Designing a minibinder against a zonular occludens toxin domain

The target is a zonular occludens toxin domain-containing protein from the Terrabacteria group.

Target sequence: MHIIGVQGGYGNGKTFTSVVKAHQWAAASGAKLFANFPLRGAYLFDHYTDWYRVADVHGSVIIFDESQTNFDSRTWGANGQIIMTQVINYVRKLNSLIMFVLPSFQNVDTRIRQITDVLIDCHKSRSGTIVNYVYDFQDKQYGDKGRLLNTWAMPKAAQKKVHDLKLYSTHSMVHKFPTPPPNKVDGFFKELDKRHQAALERHYGKQYLTIETLDKEELNIYEYAAM

Starting binder: MPSRKEINREFLQLFREFLKEFLGDSQSDEIFDRLKNVPSFNEFLTALFKLNEELFFLFVDKYDDLLNFFFDDFFDFFR

The predicted pose of the binder on its target:
């Protein structure tokens, strides 16, 4: 389980980068793709019960675009922040790569930043080449962004080829990700746990789970960051 | 997935000419010598960025078309 921040100014390609990388990672692993906006090849994530669909699969890549509207500490009430933190801490048990896409990762709730593994810092050159700096976010001895792991470059012609696939629209509505209502929180986590255990049993079998089997089949962002 | 594309002699000659365009001969030779043996394109970009961020941006701006040669692997996932 890994949490990935994707930041950049408007027009610097953070949504584009997220879509490209999520599709690459899903294709390479067989993981199911989810997004909080219409995305070709992805399940739409627009309700808190969509976590049940994530729990039912073993292996998912999830894009939360415009995360400043759902996960910014300045936009949550005290109860909303508590419930959201509980949701995020639970979903860390799932075999998922979760991408939070927003202009500045500093605006994400501190509790999410504390568990973020990788930061992708998106830039665009003067001529329009998208450039991504990929950091090990927790390795703070190298600075506030962490240790640089890799750089990616996405040339203009490749950007056009991806846009011609019509995977998503820049006019798409980004769905607000609701938390469960307070009176449904306990039932929500019980159902998640049931579905997660059932998915593990379908994937590994009840009696023969091993550490080697689990490690082999879990998504690992550090392997993809070296790509 | 590591880059399938390796740096070749033609790329290095182009990079050397690029360095001479923006730097003096001595500084160009120093940077070229540090980067000429980097085995993959992704490692080359990362090393260039670490050495000089402004040169990195000038390089990607000038040779965006060349970068397409190193990006082709993405589209195999959509077929």
């Amino acid at each position: 389980m890994h949490i990935i921040g994707v930041q950049g100014g408007y027009g610097n390609g953070k949504t584009f980068t997220s879509v490209v990388k999520a599709h690459q990672w899903a294709a390479a692993s067989g993981a199911k793709l989810f997004a909080n906006f219409p995305l070709r090849g992805a399940y739409l994530f627009d309700h808190y019960t969509d976590w049940y669909r994530v729990a039912d699969v073993h292996g998912s890549v999830i894009i939360f675009d415009e995360s400043q509207t759902n996960f910014d500490s300045r936009t949550w009430g005290a109860n909303g922040q508590i419930i959201m933190t509980q949701v995020i801490n639970y979903v860390r048990k799932l075999n998922s790569l979760i991408m939070f896409v927003l202009p500045s990762f500093q605006n994400v709730d501190t509790r999410i930043r504390q568990i973020t593994d990788v930061l992708i810092d998106c830039h665009k050159s003067r001529s329009g080449t998208i450039v991504n700096y990929v950091y090990d976010f927790q390795d703070k001895q190298y600075g506030d962004k962490g240790r640089l792991l890799n750089t990616w470059a996405m040339p203009k012609a490749a950007q056009k080829k991806v846009h011609d696939l019509k995977l998503y629209s820049t006019h798409s509505m980004v769905h607000k990700f609701p938390t469960p209502p307070p009176n449904k929180v306990d039932g929500f986590f019980k159902e998640l746990d049931k579905r997660h255990q059932a998915a593990l049993e379908r994937h590994y079998g009840k009696q023969y789970l091993t550490i080697e089997t689990l490690d082999k089949e879990e998504l690992n962002i550090y392997e993809y960051a070296a790509m | 997935m590591p880059s399938r594309k390796e740096i070749n002699r033609e790329f290095l000659q182009l990079f050397r000419e690029f360095l001479k365009e923006f730097l003096g001969d001595s500084q160009s030779d120093e940077i070229f010598d540090r980067l000429k043996n980097v085995p993959s394109f992704n490692e080359f970009l990362t090393a260039l960025f670490k050495l000089n961020e402004e040169l990195f941006f000038l390089f990607v701006d000038k040779y965006d078309d060349l970068l397409n040669f190193f990006f082709d692997d993405f589209f195999d996932f959509f077929r």

All structures and effects on binding here are computed predictions, and none has been tested in the lab.

Problem: The binder's L67 rests on the target's P155, while its D72 has no steady partner. What do L67I and D72E do?

Solution: The candidate is inferior by the score to the starting design. It has no reliable modeled pose, so contacts cannot explain why such conservative mutations cost anything.

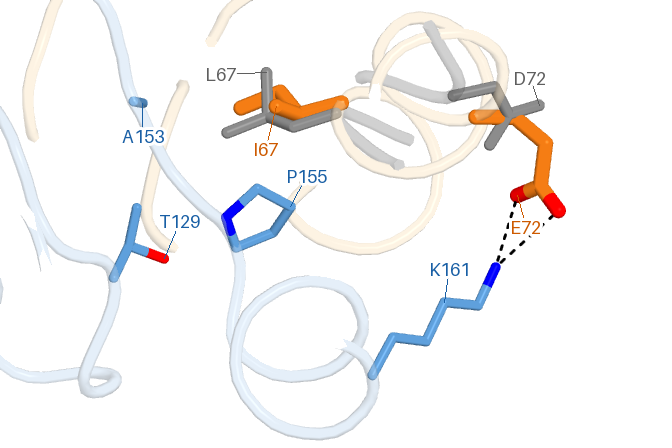
L67I and D72E near the target's T129, A153, P155 and K161, with old side chains gray, new ones orange and target residues blue. In every panel, a dashed line is a polar contact in that particular model; the description keeps to bonds found in a majority of the models.

Problem: What if L67K puts a charge beside the target's P155, and F78G removes the ring touching its H23, L165 and L167?

Solution: This pair is also inferior, with an uncertain pose. Giving up two hydrophobic side chains is a plausible cause.

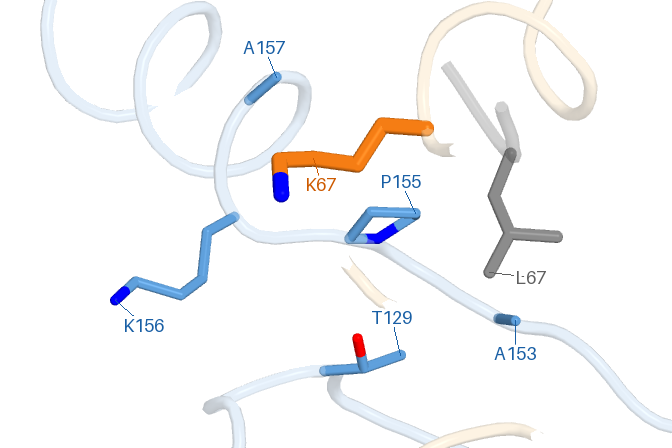
L67K with the target's P155, K156 and A157.

Problem: The binder's D64 hydrogen-bonds to the target's T129 and K156 backbone, and both D64 and N68 touch P155. How do D64P and N68A fare?

Solution: By the score they are inferior, and the model finds no dependable placement. Proline cannot reproduce the aspartate's hydrogen bonds and may distort the binder's fourth helix.

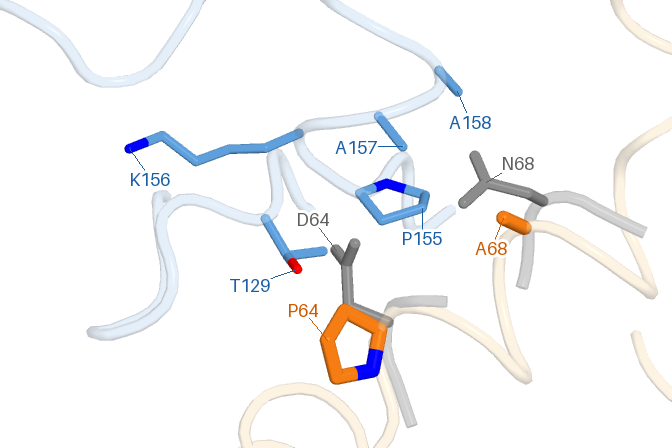
D64P and N68A with the target's T129, P155, K156 and A158.

Problem: The binder's N42 only grazes the target, while F49 lies against the target's Y133 and L148. What happens with N42D and F49R?

Solution: The candidate is far superior by the score and becomes the best design so far. D42 stays peripheral, while R49 keeps both contacts and hydrogen-bonds to the target's Y135. The binder's E53 gains a hydrogen bond to target Y133, though its T46 loses bonding to T151. Arginine's long stem and polar tip may suit these tyrosines, but neither mutation is tested alone.

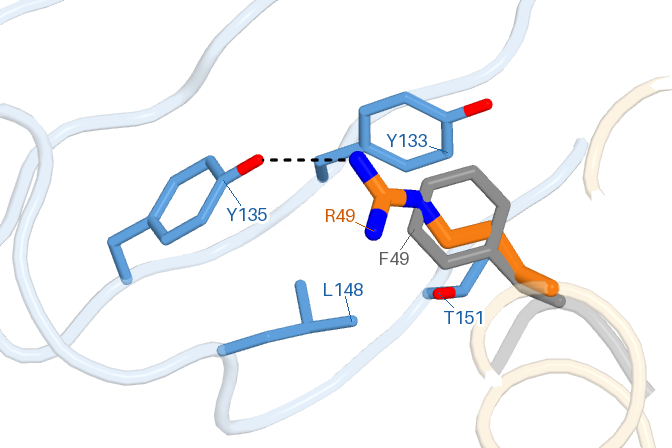
F49R with the target's Y133, Y135 and L148.

Problem: The binder's F57 covers the target's H123, S125, V131 and Y133, and D64 bonds to T129 and K156. What comes of F57L and D64Q?

Solution: The result is far inferior to the best design so far, with no trustworthy pose. Leucine may fit the strand surface poorly, or neutral glutamine may fail to replace the short, charged aspartate.

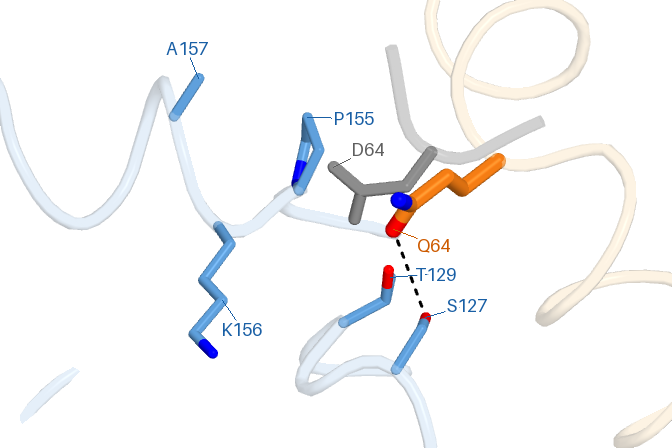
D64Q with the target's T129, P155 and K156.

Problem: R49K shortens the side chain that bonds to the target's Y135, and D64F puts a ring where aspartate bonds to its T129. How does this combination rank?

Solution: It is inferior by a wide margin, and its placement is unresolved. Phenylalanine's side chain cannot form those hydrogen bonds, and lysine may not mimic arginine's broad tip.

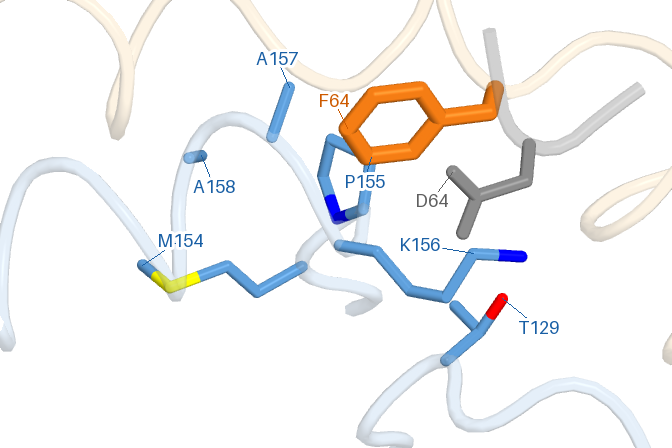
D64F laid onto the earlier pose, with the target's T129, P155 and K156.

Problem: The binder's F57 sits on the target's strands, and F75 on the helix bearing A158, K161 and V162. What about F57P and F75L?

Solution: The score puts this candidate far behind, without a settled pose. Proline probably disturbs the binder's helix, and leucine offers less surface than a ring.

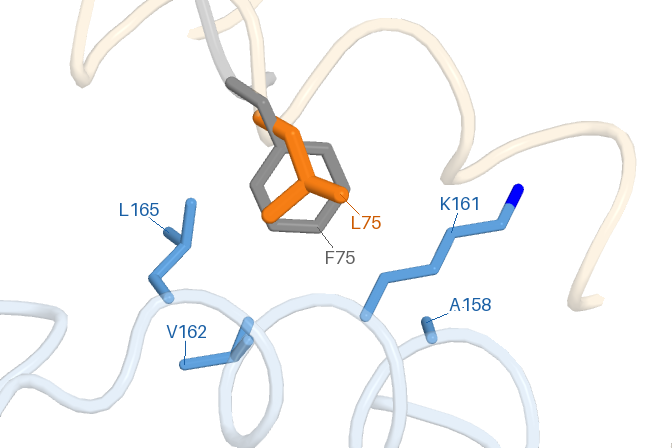
F75L with the target's A158, K161, V162 and L165.

Problem: The binder's R4 makes no lasting target contact, while L45 touches the target's T151. What is the effect of R4N and L45E?

Solution: The candidate is far inferior, and no pose is convincing. A charge in place of leucine could upset that contact or the binder's own core.

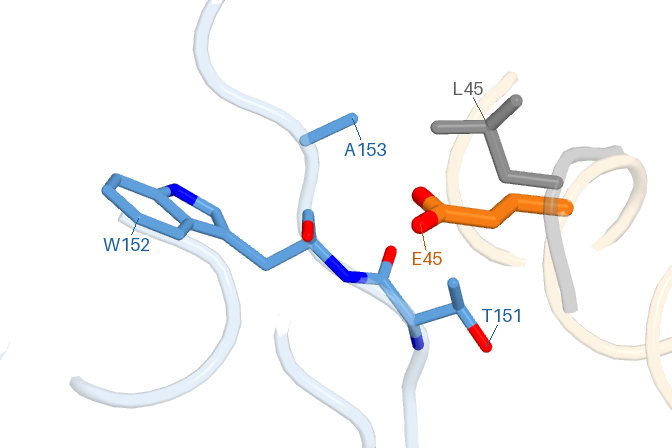
L45E laid onto the earlier pose, with the target's T151, W152 and A153.

Problem: The binder's F56 meets the target's V131 and T151, and F74 meets V20, Q24 and M154. What follows from enlarging one with F56W and shrinking the other with F74L?

Solution: By the score, the pair is much inferior. With no reliable pose, crowding at one site and lost packing at the other remain guesses.

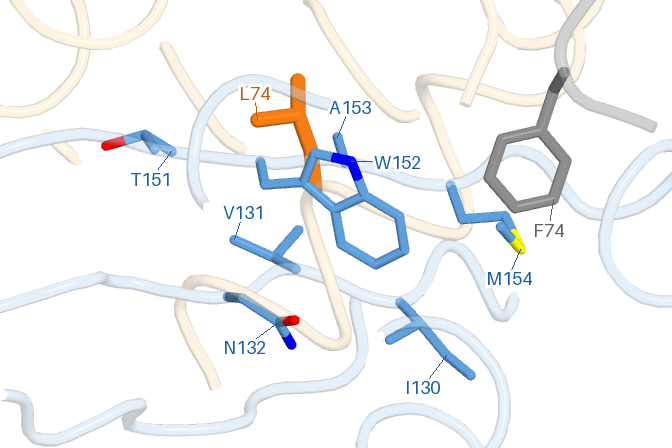
F74L laid onto the earlier pose, with the target's T151, W152, A153 and M154.

Problem: In the binder's tail, F71 lies along the target's W152 to P155 and A158, and F77 touches H23, Q24 and A27. How do F71W and F77N compare?

Solution: They are superior by the score, and both are carried forward. W71 reaches the target's V20 and hydrogen-bonds to its A153 backbone, while N77 merely brushes A27. The binder's D64 also gains a salt bridge to target K156. Tryptophan's wider ring and its NH donor may explain the gain, though N77 could contribute.

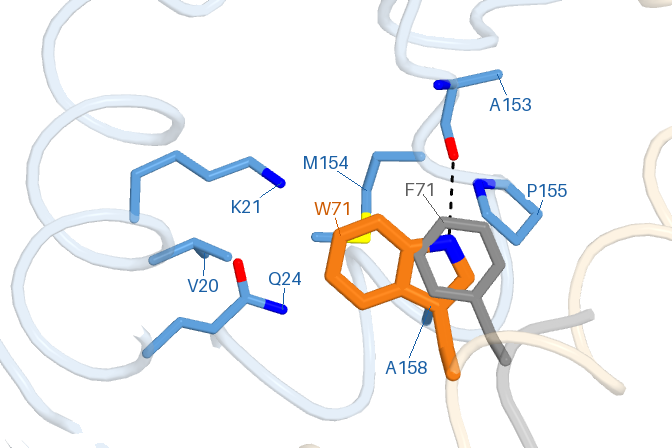
F71W with the target's V20, A153, M154, P155 and A158.

Problem: The binder's V60 hardly reaches the target's S125, T129 and V131, while F57 covers the neighboring strand surface. What do F57M and V60I bring?

Solution: This candidate is superior and takes over as the best design so far. M57 holds the target's H123, S125 and V131 but leaves Y133, and I60 now packs against T129 and V131. The salt bridge to target K156 disappears. Isoleucine's extra carbon may fill a gap, with flexible methionine adapting beside it.

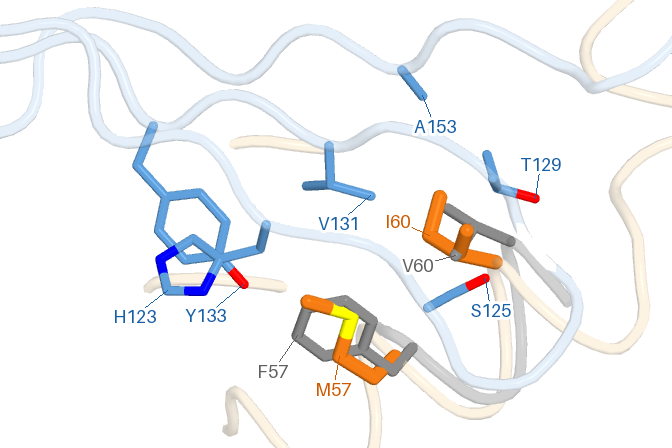
F57M and V60I with the target's H123, S125, T129 and V131.

Problem: The binder's F74 now lies on the target's H23, Q24 and A27, and L67 remains on P155. Where do L67I and F74W lead?

Solution: They lead to a far inferior score. I67 keeps its contact, but W74 trades the target's H23 and A27 for V20 and V162, and the binder's D64 loses hold of target K156. The larger ring may shift the tail unfavorably.

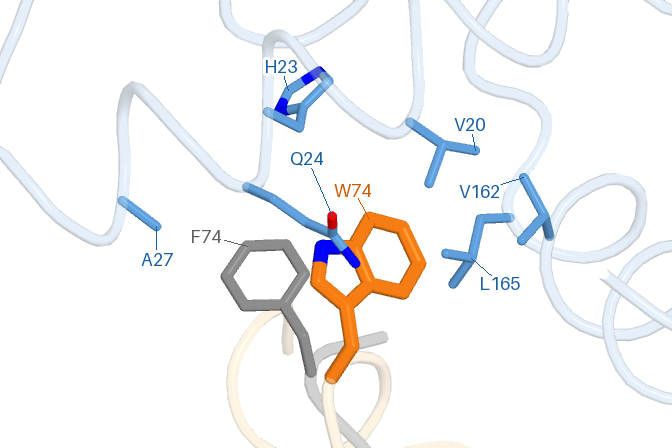
F74W with the target's V20, H23, Q24, A27 and V162.

Problem: What if F74W, replacing the ring on the target's H23, Q24 and A27, comes with N68A, beside its P155?

Solution: The candidate is again far inferior. A68 still touches target P155, and W74 moves as before. That repetition casts suspicion on the tryptophan without isolating it.

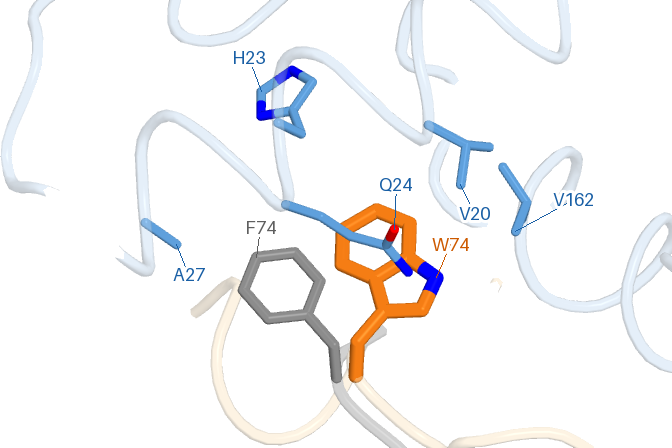
F74W beside the target's V20, H23, Q24, A27 and V162.

Problem: The binder's L58 has no regular target contact, and N68 leans on the target's P155. How does L58Q fare with N68A?

Solution: The pair is inferior by the score. Q58 finds no partner, A68 barely reaches target P155, and the binder's M57, I60 and D64 each lose a contact. These small changes may let the fourth helix slip.

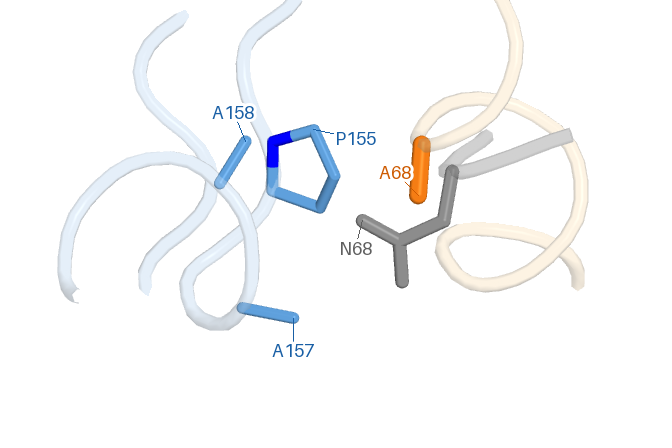
N68A with the target's P155, A157 and A158.

Problem: The binder's F56 rests on the target's V131 and Y133, and F74 on H23, Q24 and A27. What is the outcome of F56K and F74Y?

Solution: The score is far inferior, and the pose is indeterminate. Lysine's charge probably suits that hydrophobic patch poorly, though tyrosine's hydroxyl may also interfere.

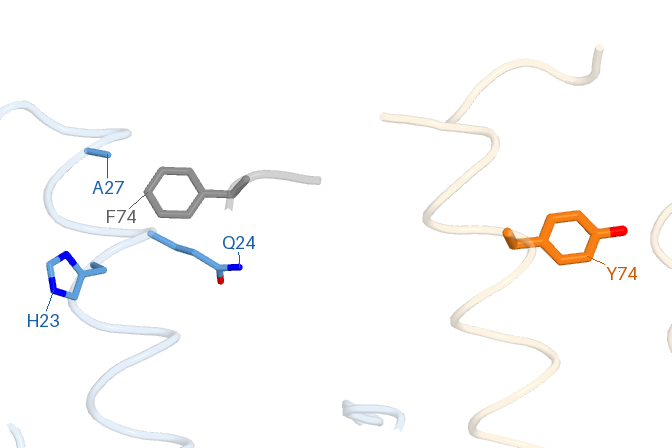
F74Y laid onto the earlier pose, with the target's H23, Q24 and A27.

Problem: Next to the binder's F74, F75 now spans the target's V20, H23, Q24, V162 and L165. What happens when F74Q and F75I replace both rings?

Solution: This candidate is inferior by a large margin. Q74 scarcely meets the target's Q24, and I75 shifts to its A158, K161 and V162. A new salt bridge from binder D72 to target K161 apparently cannot offset the lost aromatic packing.

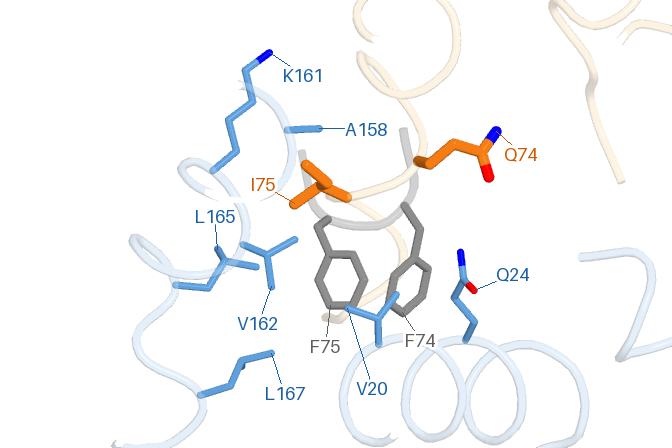
F74Q and F75I with the target's Q24, A158, K161 and V162.

Problem: The binder's R49 lies on the target's Y133, and D64 bonds to T129 and the K156 backbone. How do R49Y and D64E perform?

Solution: By the score, they are inferior. Y49 adds contacts with the target's L148 and T151, but the binder's E53 loses Y133. E64 bonds to target S127 in place of T129 and K156, suggesting that length matters even when charge is preserved.

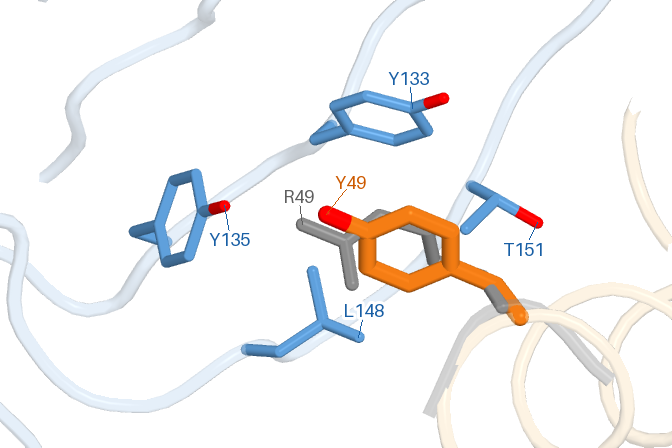
R49Y with the target's Y133, L148 and T151.

Problem: The binder's E53 hydrogen-bonds to the target's Y133, and F74 covers H23, Q24 and A27. What do E53H and F74T change?

Solution: The candidate is inferior by the score. H53 preserves the bond, but T74 retains only target Q24, and the binder's M57 and I60 both leave target V131. Threonine is probably too small to stand in for the ring.

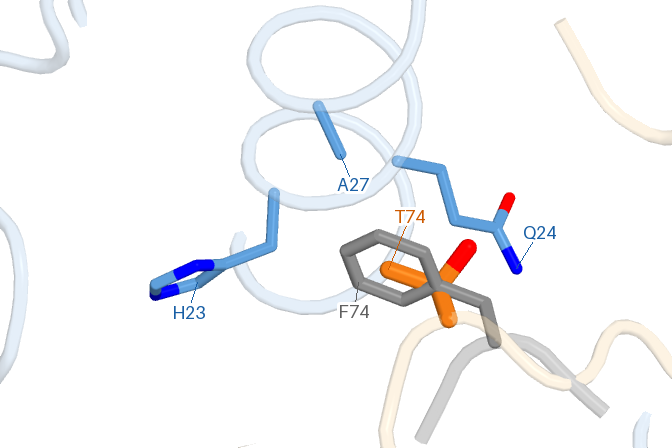
F74T with the target's H23, Q24 and A27.

The best design overall carries N42D, F49R, F57M, V60I, F71W and F77N. It is far superior to the start by the score, and its predicted interface is confident.

Final binder: MPSRKEINREFLQLFREFLKEFLGDSQSDEIFDRLKNVPSFDEFLTALRKLNEELFMLFIDKYDDLLNFFWDDFFDNFR

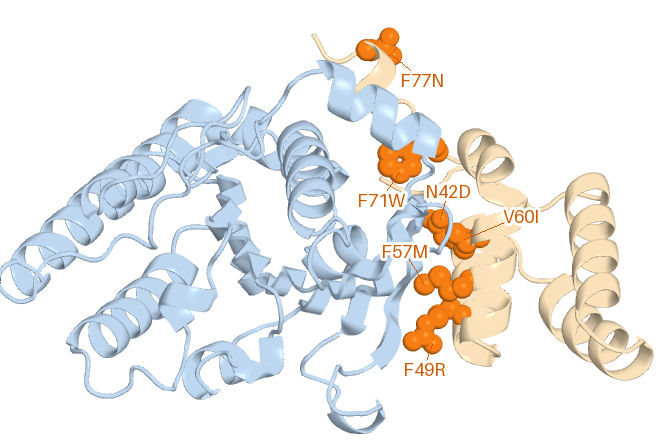
The final complex, with the target pale blue, the binder pale orange and the mutated side chains as orange spheres.

The predictions favor a binder that lays hydrophobic side chains across the target's strands, with polar groups on either side. The binder's F56, M57 and I60 surround target V131, while R49 and E53 meet Y133, and T46 bonds to N150 and T151. Binder D61 hydrogen-bonds to the target's S125, R126 and S127. Position 64 appears to need a short aspartate linking target T129 and K156, since every candidate replacing it is inferior.

In the binder's tail, the predictions favor aromatic rings: tryptophan at 71 against the target's M154, P155 and A158, and phenylalanines at 74, 75 and 78 around its H23. No candidate replacing one of those three improves the score, whereas position 77 can do without its ring.

The modeled results argue against prolines in the binder's fourth helix, charges at its hydrophobic positions 45, 56 and 67, and either enlarging or shrinking F74. Because the mutations come in pairs, each single-position preference remains an inference.